Student: A lone glutamate sits in a largely hydrophobic site on our target, a Mur ligase family protein from Microbacterium lacticum. The target sequence, possibly a single domain, is: ADEVGAPSPHASVCLNLADDHLQWHGSARAYRDAKAVVYRNTRVACVYNKADIATRQMVEEADVVEGCRAIGFDLGVPGPSDLGIVDGILVDRAFVEDRHRSALELTTLDELASVGLAAPHMVANILAASALARSLDVSPGA

The starting binder is this nanobody: QVQLVESGGGLVQAGGSLRLSCAASGSLESFIILGWYRQAPGKQRELVAAILGAVLTFYADSVKGRFTLSRDNAKNTVYLQMNSLKPEDTAVYYCNVHVNRFYWGQGTQVTVSS

This is the structural model for those sequences.
Amino acid sequence: ADEVGAPSPHASVCLNLADDHLQWHGSARAYRDAKAVVYRNTRVACVYNKADIATRQMVEEADVVEGCRAIGFDLGVPGPSDLGIVDGILVDRAFVEDRHRSALELTTLDELASVGLAAPHMVANILAASALARSLDVSPGA
Amino acid sequence: QVQLVESGGGLVQAGGSLRLSCAASGSLESFIILGWYRQAPGKQRELVAAILGAVLTFYADSVKGRFTLSRDNAKNTVYLQMNSLKPEDTAVYYCNVHVNRFYWGQGTQVTVSS
Repeated sequence: ADEVGAPSPHASVCLNLADDHLQWHGSARAYRDAKAVVYRNTRVACVYNKADIATRQMVEEADVVEGCRAIGFDLGVPGPSDLGIVDGILVDRAFVEDRHRSALELTTLDELASVGLAAPHMVANILAASALARSLDVSPGA
Repeated sequence: QVQLVESGGGLVQAGGSLRLSCAASGSLESFIILGWYRQAPGKQRELVAAILGAVLTFYADSVKGRFTLSRDNAKNTVYLQMNSLKPEDTAVYYCNVHVNRFYWGQGTQVTVSS
């Protein structure tokens, strides 16, 4: 409904729901609704943190372009449409052709540790950023 | 494999600016992680700034507000704009990228004199 003149991102993510000052919005609900605007009009992938139920709810309620997928991430073993970690390996199970049987290896916790990026919050951010990067391959035929 | 070439280092007075460049032999859109690190004499190498995917940028607290990452995907080059430089910013600066593993450049020296 707002497509003319409004942003319509390829993919979107809300990474840190609790990092803003709640008093600017008057309530936790109003704050959450303001942050949920990041998902509006997304075309391909809405990326959410599975450990943060509020971001899942934002994605479920978002007014997006038809066909946009919900893509989850956390530090656990990924299901279909998720990114996650298996035996210390960060994997993409969301953007592979046979996501019920396969996953793409992104990097490892050991590799991240070698460059100082292995703290849990940084690993979560890397999974989210990987989801955004991998979503760019979702329309090669266009 | 991936080759990285840093440039733009040099000697600058405190308060000055430098722009570091890191030219990559592959498409920047293929890299999940791009980063700048620095190592001062006698110190451990530390993360300065990183681009995670297309949109997430991290800066160490010591450089926030003074350093800015940017990239030019057409030139496969990432930049670190360094403003308001201080003597403690003196170090060898390295870029790295992750494709299937981390690849490092050879480093470029930045020296900030008082």

How do they meet?

Tutor: All structures and outcomes here are computed rather than measured, and real binding may differ. Numbering runs sequentially along each chain, without an antibody scheme. The binder's I32 and I33 in CDR1 and L52, L56 and F58 in CDR2 rest on mostly nonpolar side chains. In CDR3, H98 meets target T107, and F102 lies against that glutamate, target E111. Framework residues Y37 and W104 touch target V115.

Student: Is the binder change I33G predicted to be deleterious to binding?

Tutor: Yes, severely. I33 packs against target L117 and I126, and with glycine the binder has no reliable placement. Removing the side chain probably leaves a hydrophobic gap.

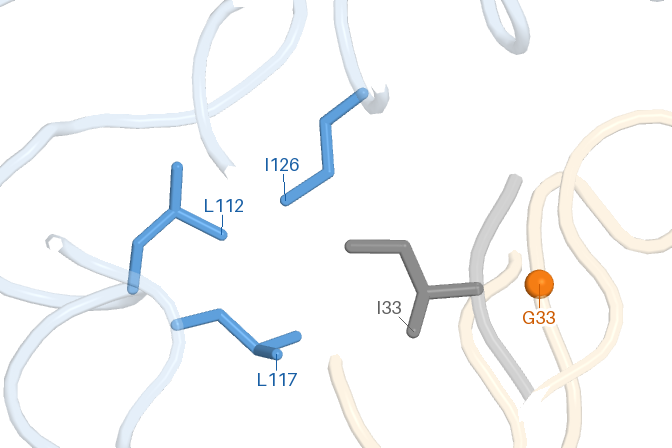
I33G is shown near target L112, L117 and I126, with the old side chain gray, the new one orange and target residues blue. Only one of the repeated predictions is pictured each time, with dashes for its possible hydrogen bonds; a bond that most other predictions lack is treated as absent in the text.

Student: Is predicted binding preserved, improved or reduced following F58M?

Tutor: Preserved. Methionine rests on target M122 as the ring does, so either seems adequate. A tie leaves the running best unchanged.

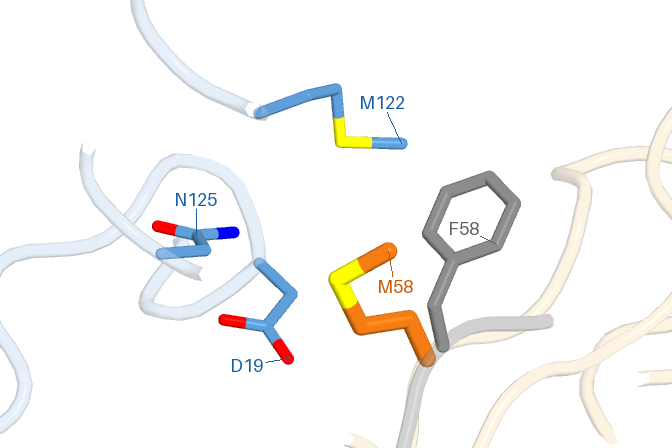
F58M is shown near target D19, M122 and N125.

Student: Does F102Y raise, lower or preserve modelled binding?

Tutor: It lowers it. F102 contacts target E111, L112 and V115, whereas the variant cannot be placed confidently. The added hydroxyl may be costly to bury beside nonpolar side chains.

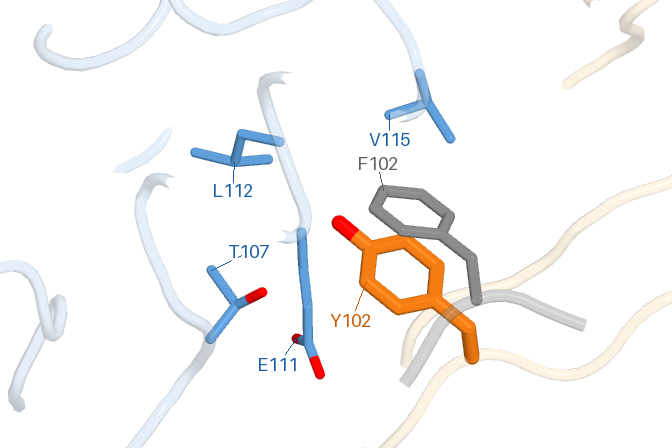
F102Y is shown near target T107, E111, L112 and V115.

Student: True or false: I32R with I33L is expected to outperform the running best.

Tutor: False, it falls far behind. I32 touches target L106, I33 touches target L117 and I126, and the variant finds no convincing pose. Either the new charge or the altered branching could be responsible.

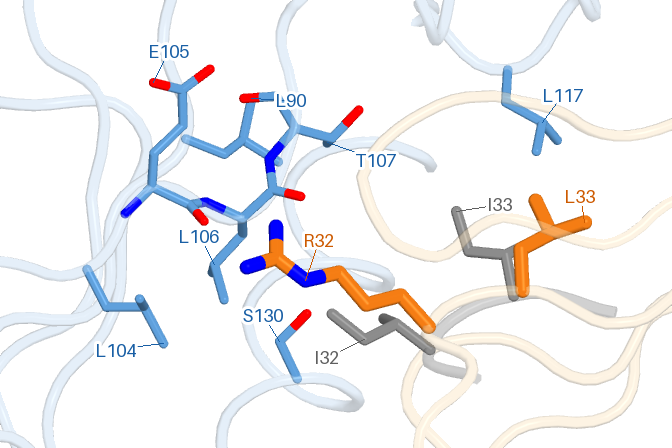
I32R and I33L are overlaid on the earlier pose, near target L106, T107 and L117.

Student: Does H98T with R101D weaken predicted binding?

Tutor: Yes, it does. H98 hydrogen-bonds to target T107 and R101 grazes target E111, while the variant's placement is uncertain. Threonine may be too short, or aspartate may repel the glutamate, but this step cannot separate them.

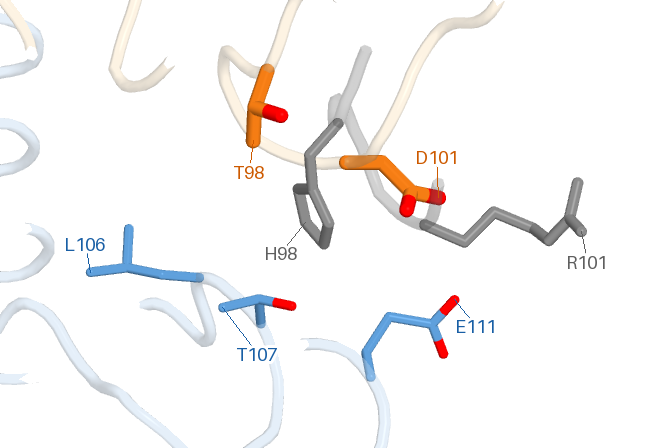
H98T and R101D are shown near target L106, T107 and E111.

Student: Up, down or flat: where does I32L send computed binding?

Tutor: Up. Leucine keeps the contact with target L106 and adds target T107. Branching farther from the backbone may fit this strand better. I32L is carried forward in the running best.

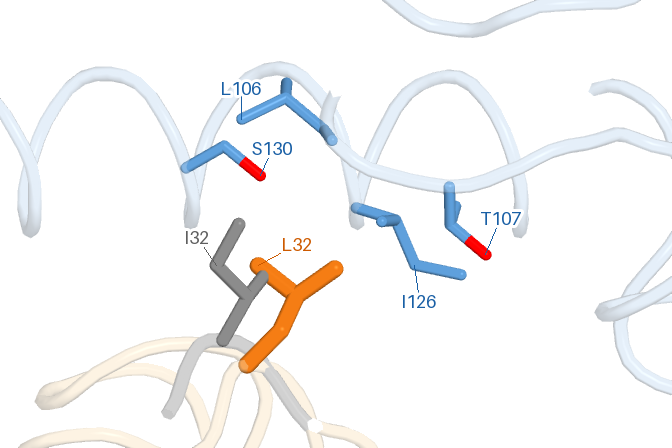
I32L is shown near target L106, T107, I126 and S130.

Student: Is G53A expected to harm binding?

Tutor: No, it is advantageous. Glycine only brushes target A129 and A133, whereas alanine settles against A129, its methyl probably filling a small space beside the helix. G53A joins the running best.

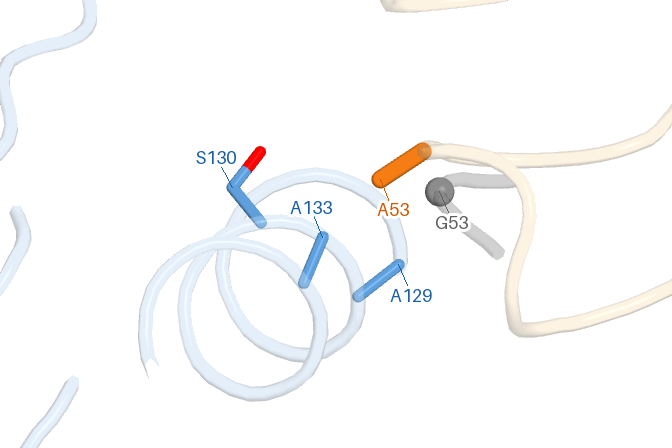
G53A is shown near target A129, S130 and A133.

Student: Following A53T, is modelled binding preserved, improved or reduced?

Tutor: Reduced. Threonine still packs against target A129 and adds a hydrogen bond to its backbone, but binder V55 loses its contact with that residue. The bulkier side chain may crowd its neighbour, so alanine stays.

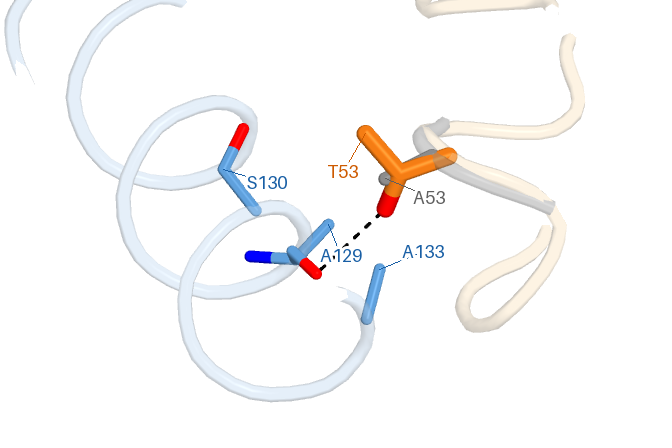
A53T is shown near target A129, S130 and A133.

Student: Does L32G with F102K raise, lower or preserve predicted binding?

Tutor: It lowers it sharply. In the running best, L32 covers target L106 and T107, while F102 adds a backbone hydrogen bond with target E111 to its packing. The variant has no dependable pose, plausibly because two hydrophobic anchors go at once.

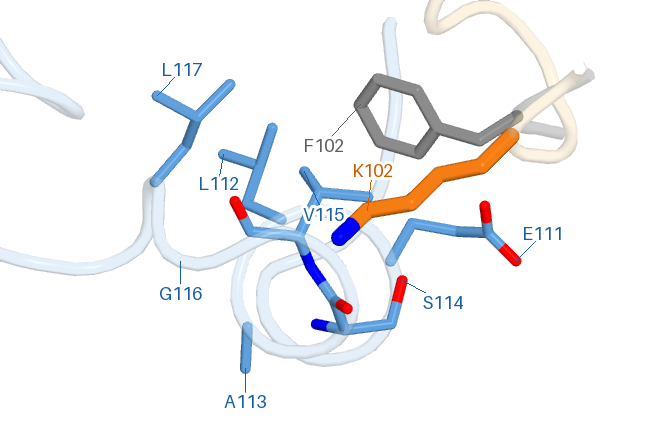
F102K is overlaid on the earlier pose, near target E111, L112 and V115.

Student: True or false: L52P with V55A would beat the running best in predicted binding.

Tutor: False, it does far worse. Proline keeps target I126 but loses N125, and alanine gives up valine's contacts with target A129 and L132. Elsewhere, binder L32 trades target L106 for S130 and binder A54 gains target L132, while binder A53 loses its packing and F102 its hydrogen bond. Proline may distort the loop, though neither change is isolated.

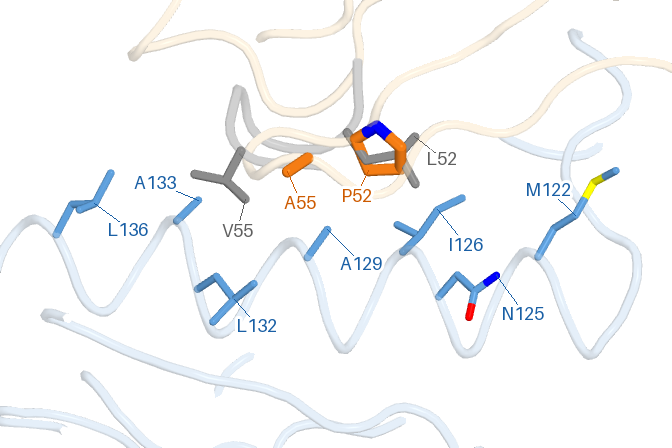
L52P and V55A are shown near target N125, I126, A129 and L132.

Student: Does R101K with F102V weaken computed binding?

Tutor: Yes, greatly. Lysine skims target E111 as arginine does, but valine retains only target V115 of the ring's partners. Binder H98 shifts its packing from target T107 to E111, and binder L32 leaves target L106. The missing ring is the likelier cause, though the changes come together.

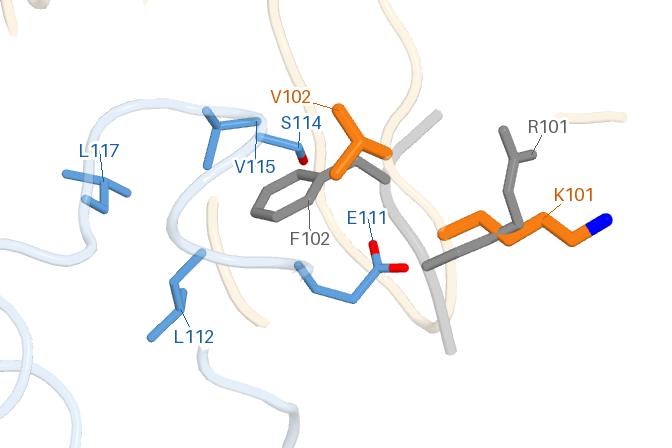
R101K and F102V are shown near target E111, L112 and V115.

Student: Up, down or flat: what is predicted for F102R alone?

Tutor: Far down. The ring's fit against target E111, L112 and V115 gives way to an unresolved pose. A nearby glutamate apparently does not make a positive charge a substitute for hydrophobic packing.

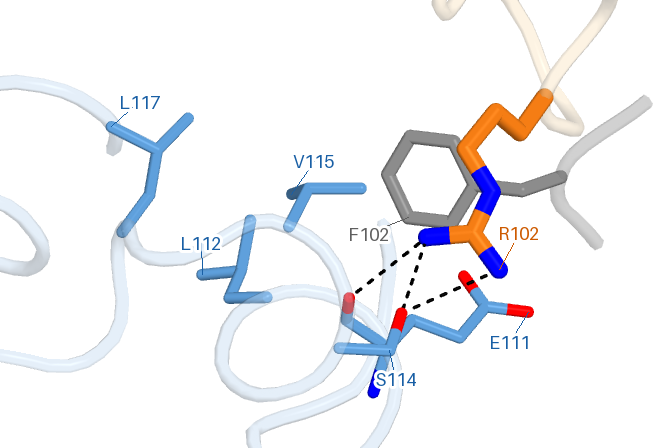
F102R is shown near target E111, L112 and V115.

Student: Is R101L with F102Y deleterious to modelled binding?

Tutor: Yes, strongly. R101 lightly touches target E111 and F102 packs beside it, but no trustworthy arrangement emerges for the variant. This agrees with the earlier tyrosine step, although leucine's share is unclear.

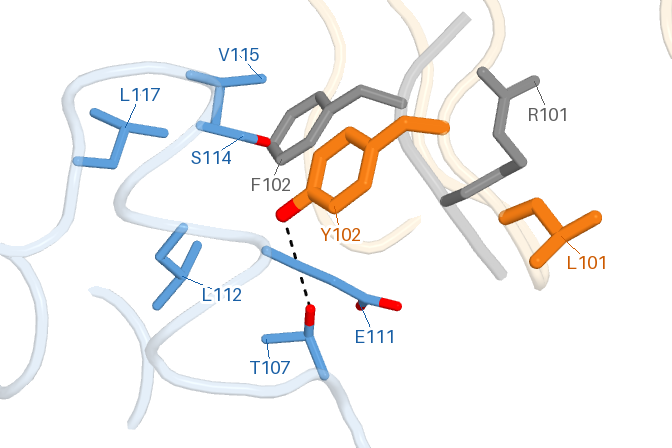
R101L and F102Y are shown near target E111, L112 and V115.

Student: Is expected binding preserved, improved or reduced following L52F with A54G?

Tutor: Improved. Phenylalanine keeps target N125 and I126 and also reaches L117 and M122, while binder L56 regains target N125. Position 54 makes no stable contact before or after. The ring plausibly fills more of the hydrophobic surface, though glycine could help the loop bend. Both changes enter the running best.

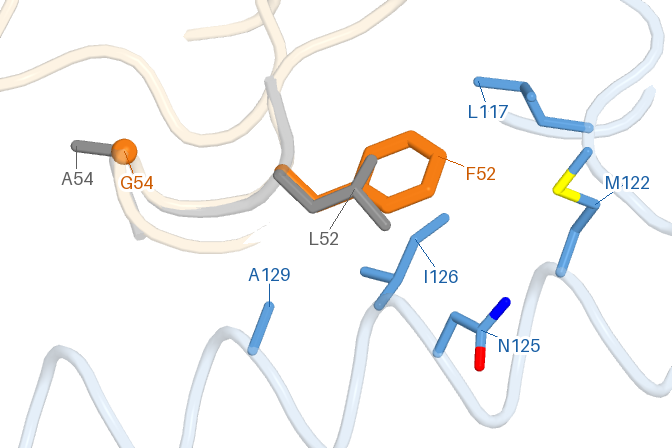
L52F and A54G are shown near target L117, M122, N125 and I126.

Student: Does R101Y with F102M raise, lower or preserve computed binding?

Tutor: It lowers it. Position 101 still hardly reaches target E111. Methionine holds target V115 but loses E111 and L112, and binder L32 slips off target L106. Hydrophobicity alone may not replace the ring's shape, though the tyrosine could also contribute.

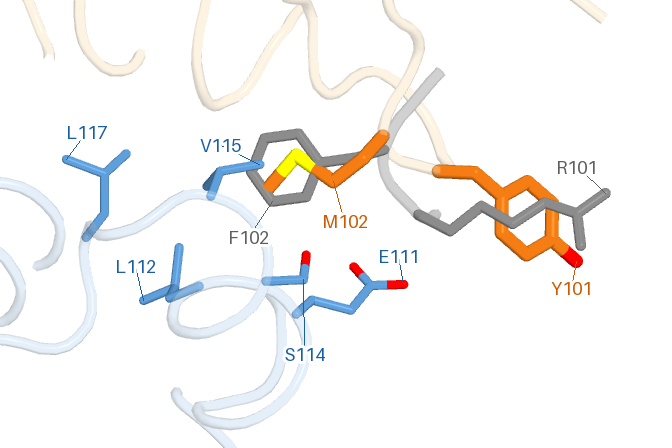
R101Y and F102M are shown near target E111, L112 and V115.

Student: True or false: F58Y is predicted to outperform the running best.

Tutor: False, the two roughly tie. Either ring lies against target M122, and the hydroxyl seems to add little. F58 stays.

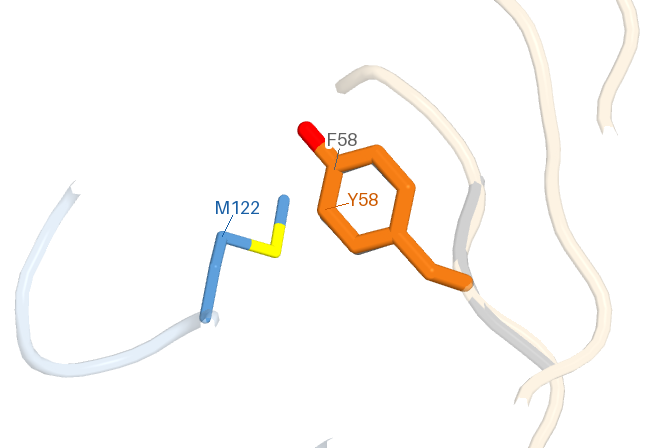
F58Y is shown near target M122.

Student: Does F52D weaken modelled binding?

Tutor: Yes, by a wide margin. Aspartate keeps only target I126, losing L117, M122 and N125. The binder shifts, and its L56 parts from target L15. A short, charged side chain probably suits this oily patch poorly.

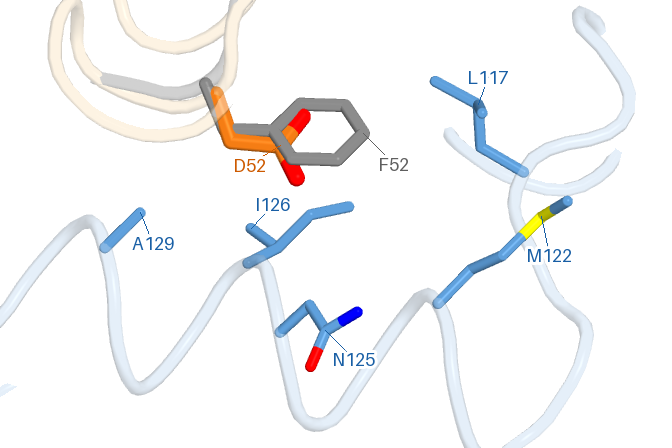
F52D is shown near target L117, M122, N125 and I126.

Student: Up, down or flat: how does F58S affect predicted binding?

Tutor: Flat. Serine scarcely reaches target M122, where phenylalanine packs, which suggests that this contact contributes little. The running best is unchanged.

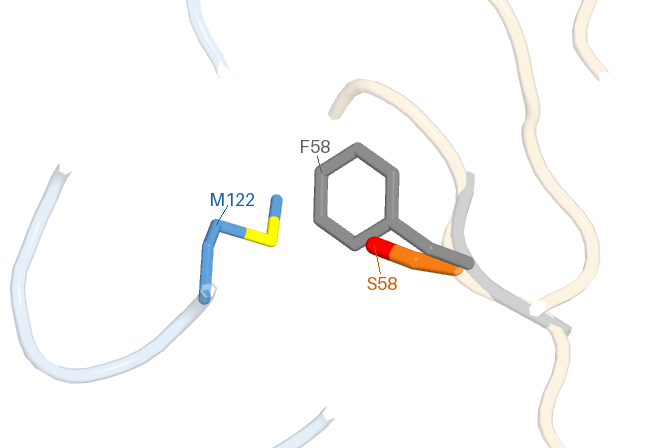
F58S is shown near target M122.

Student: Which design comes out best overall?

Tutor: The one carrying I32L, L52F, G53A and A54G. It is predicted to bind far better than the start, with moderate confidence in its interface. Its sequence is: QVQLVESGGGLVQAGGSLRLSCAASGSLESFLILGWYRQAPGKQRELVAAIFAGVLTFYADSVKGRFTLSRDNAKNTVYLQMNSLKPEDTAVYYCNVHVNRFYWGQGTQVTVSS

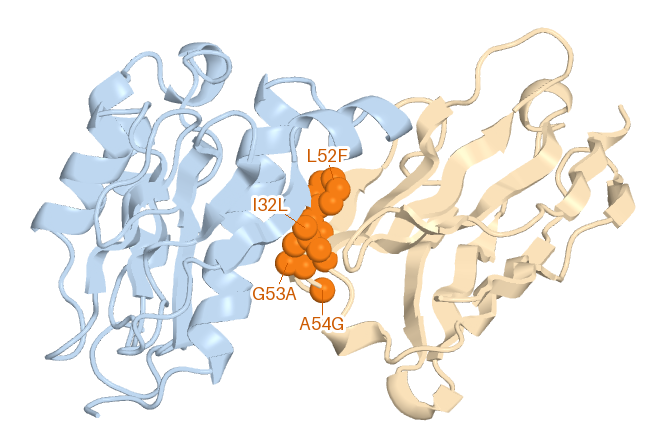
The final complex shows the target in pale blue and the binder in pale orange, with side chains that differ from the start as orange spheres.

Student: What does this target want from a binder?

Tutor: The predictions favor hydrophobic side chains of well-matched shape. On the binder, that means leucine at 32 against target L106 and T107, isoleucine at 33 against target L117, and phenylalanine at 102 against target E111, L112 and V115. In CDR2 they favor phenylalanine at 52, seen together with glycine at 54, spanning target L117, M122, N125 and I126. At 53, alanine suits target A129 better than glycine or threonine does.

Binder V55 and H98 supply packing and a hydrogen bond respectively, but change only in pairs, and binder Y37, L56 and W104 make contacts whose value is untested. Position 58 is tolerant. The predictions disfavor stripping the side chain from 33, putting aspartate at 52, or giving 102 a charge or a hydroxyl, and they suggest that a new hydrogen bond may not repay the packing it displaces.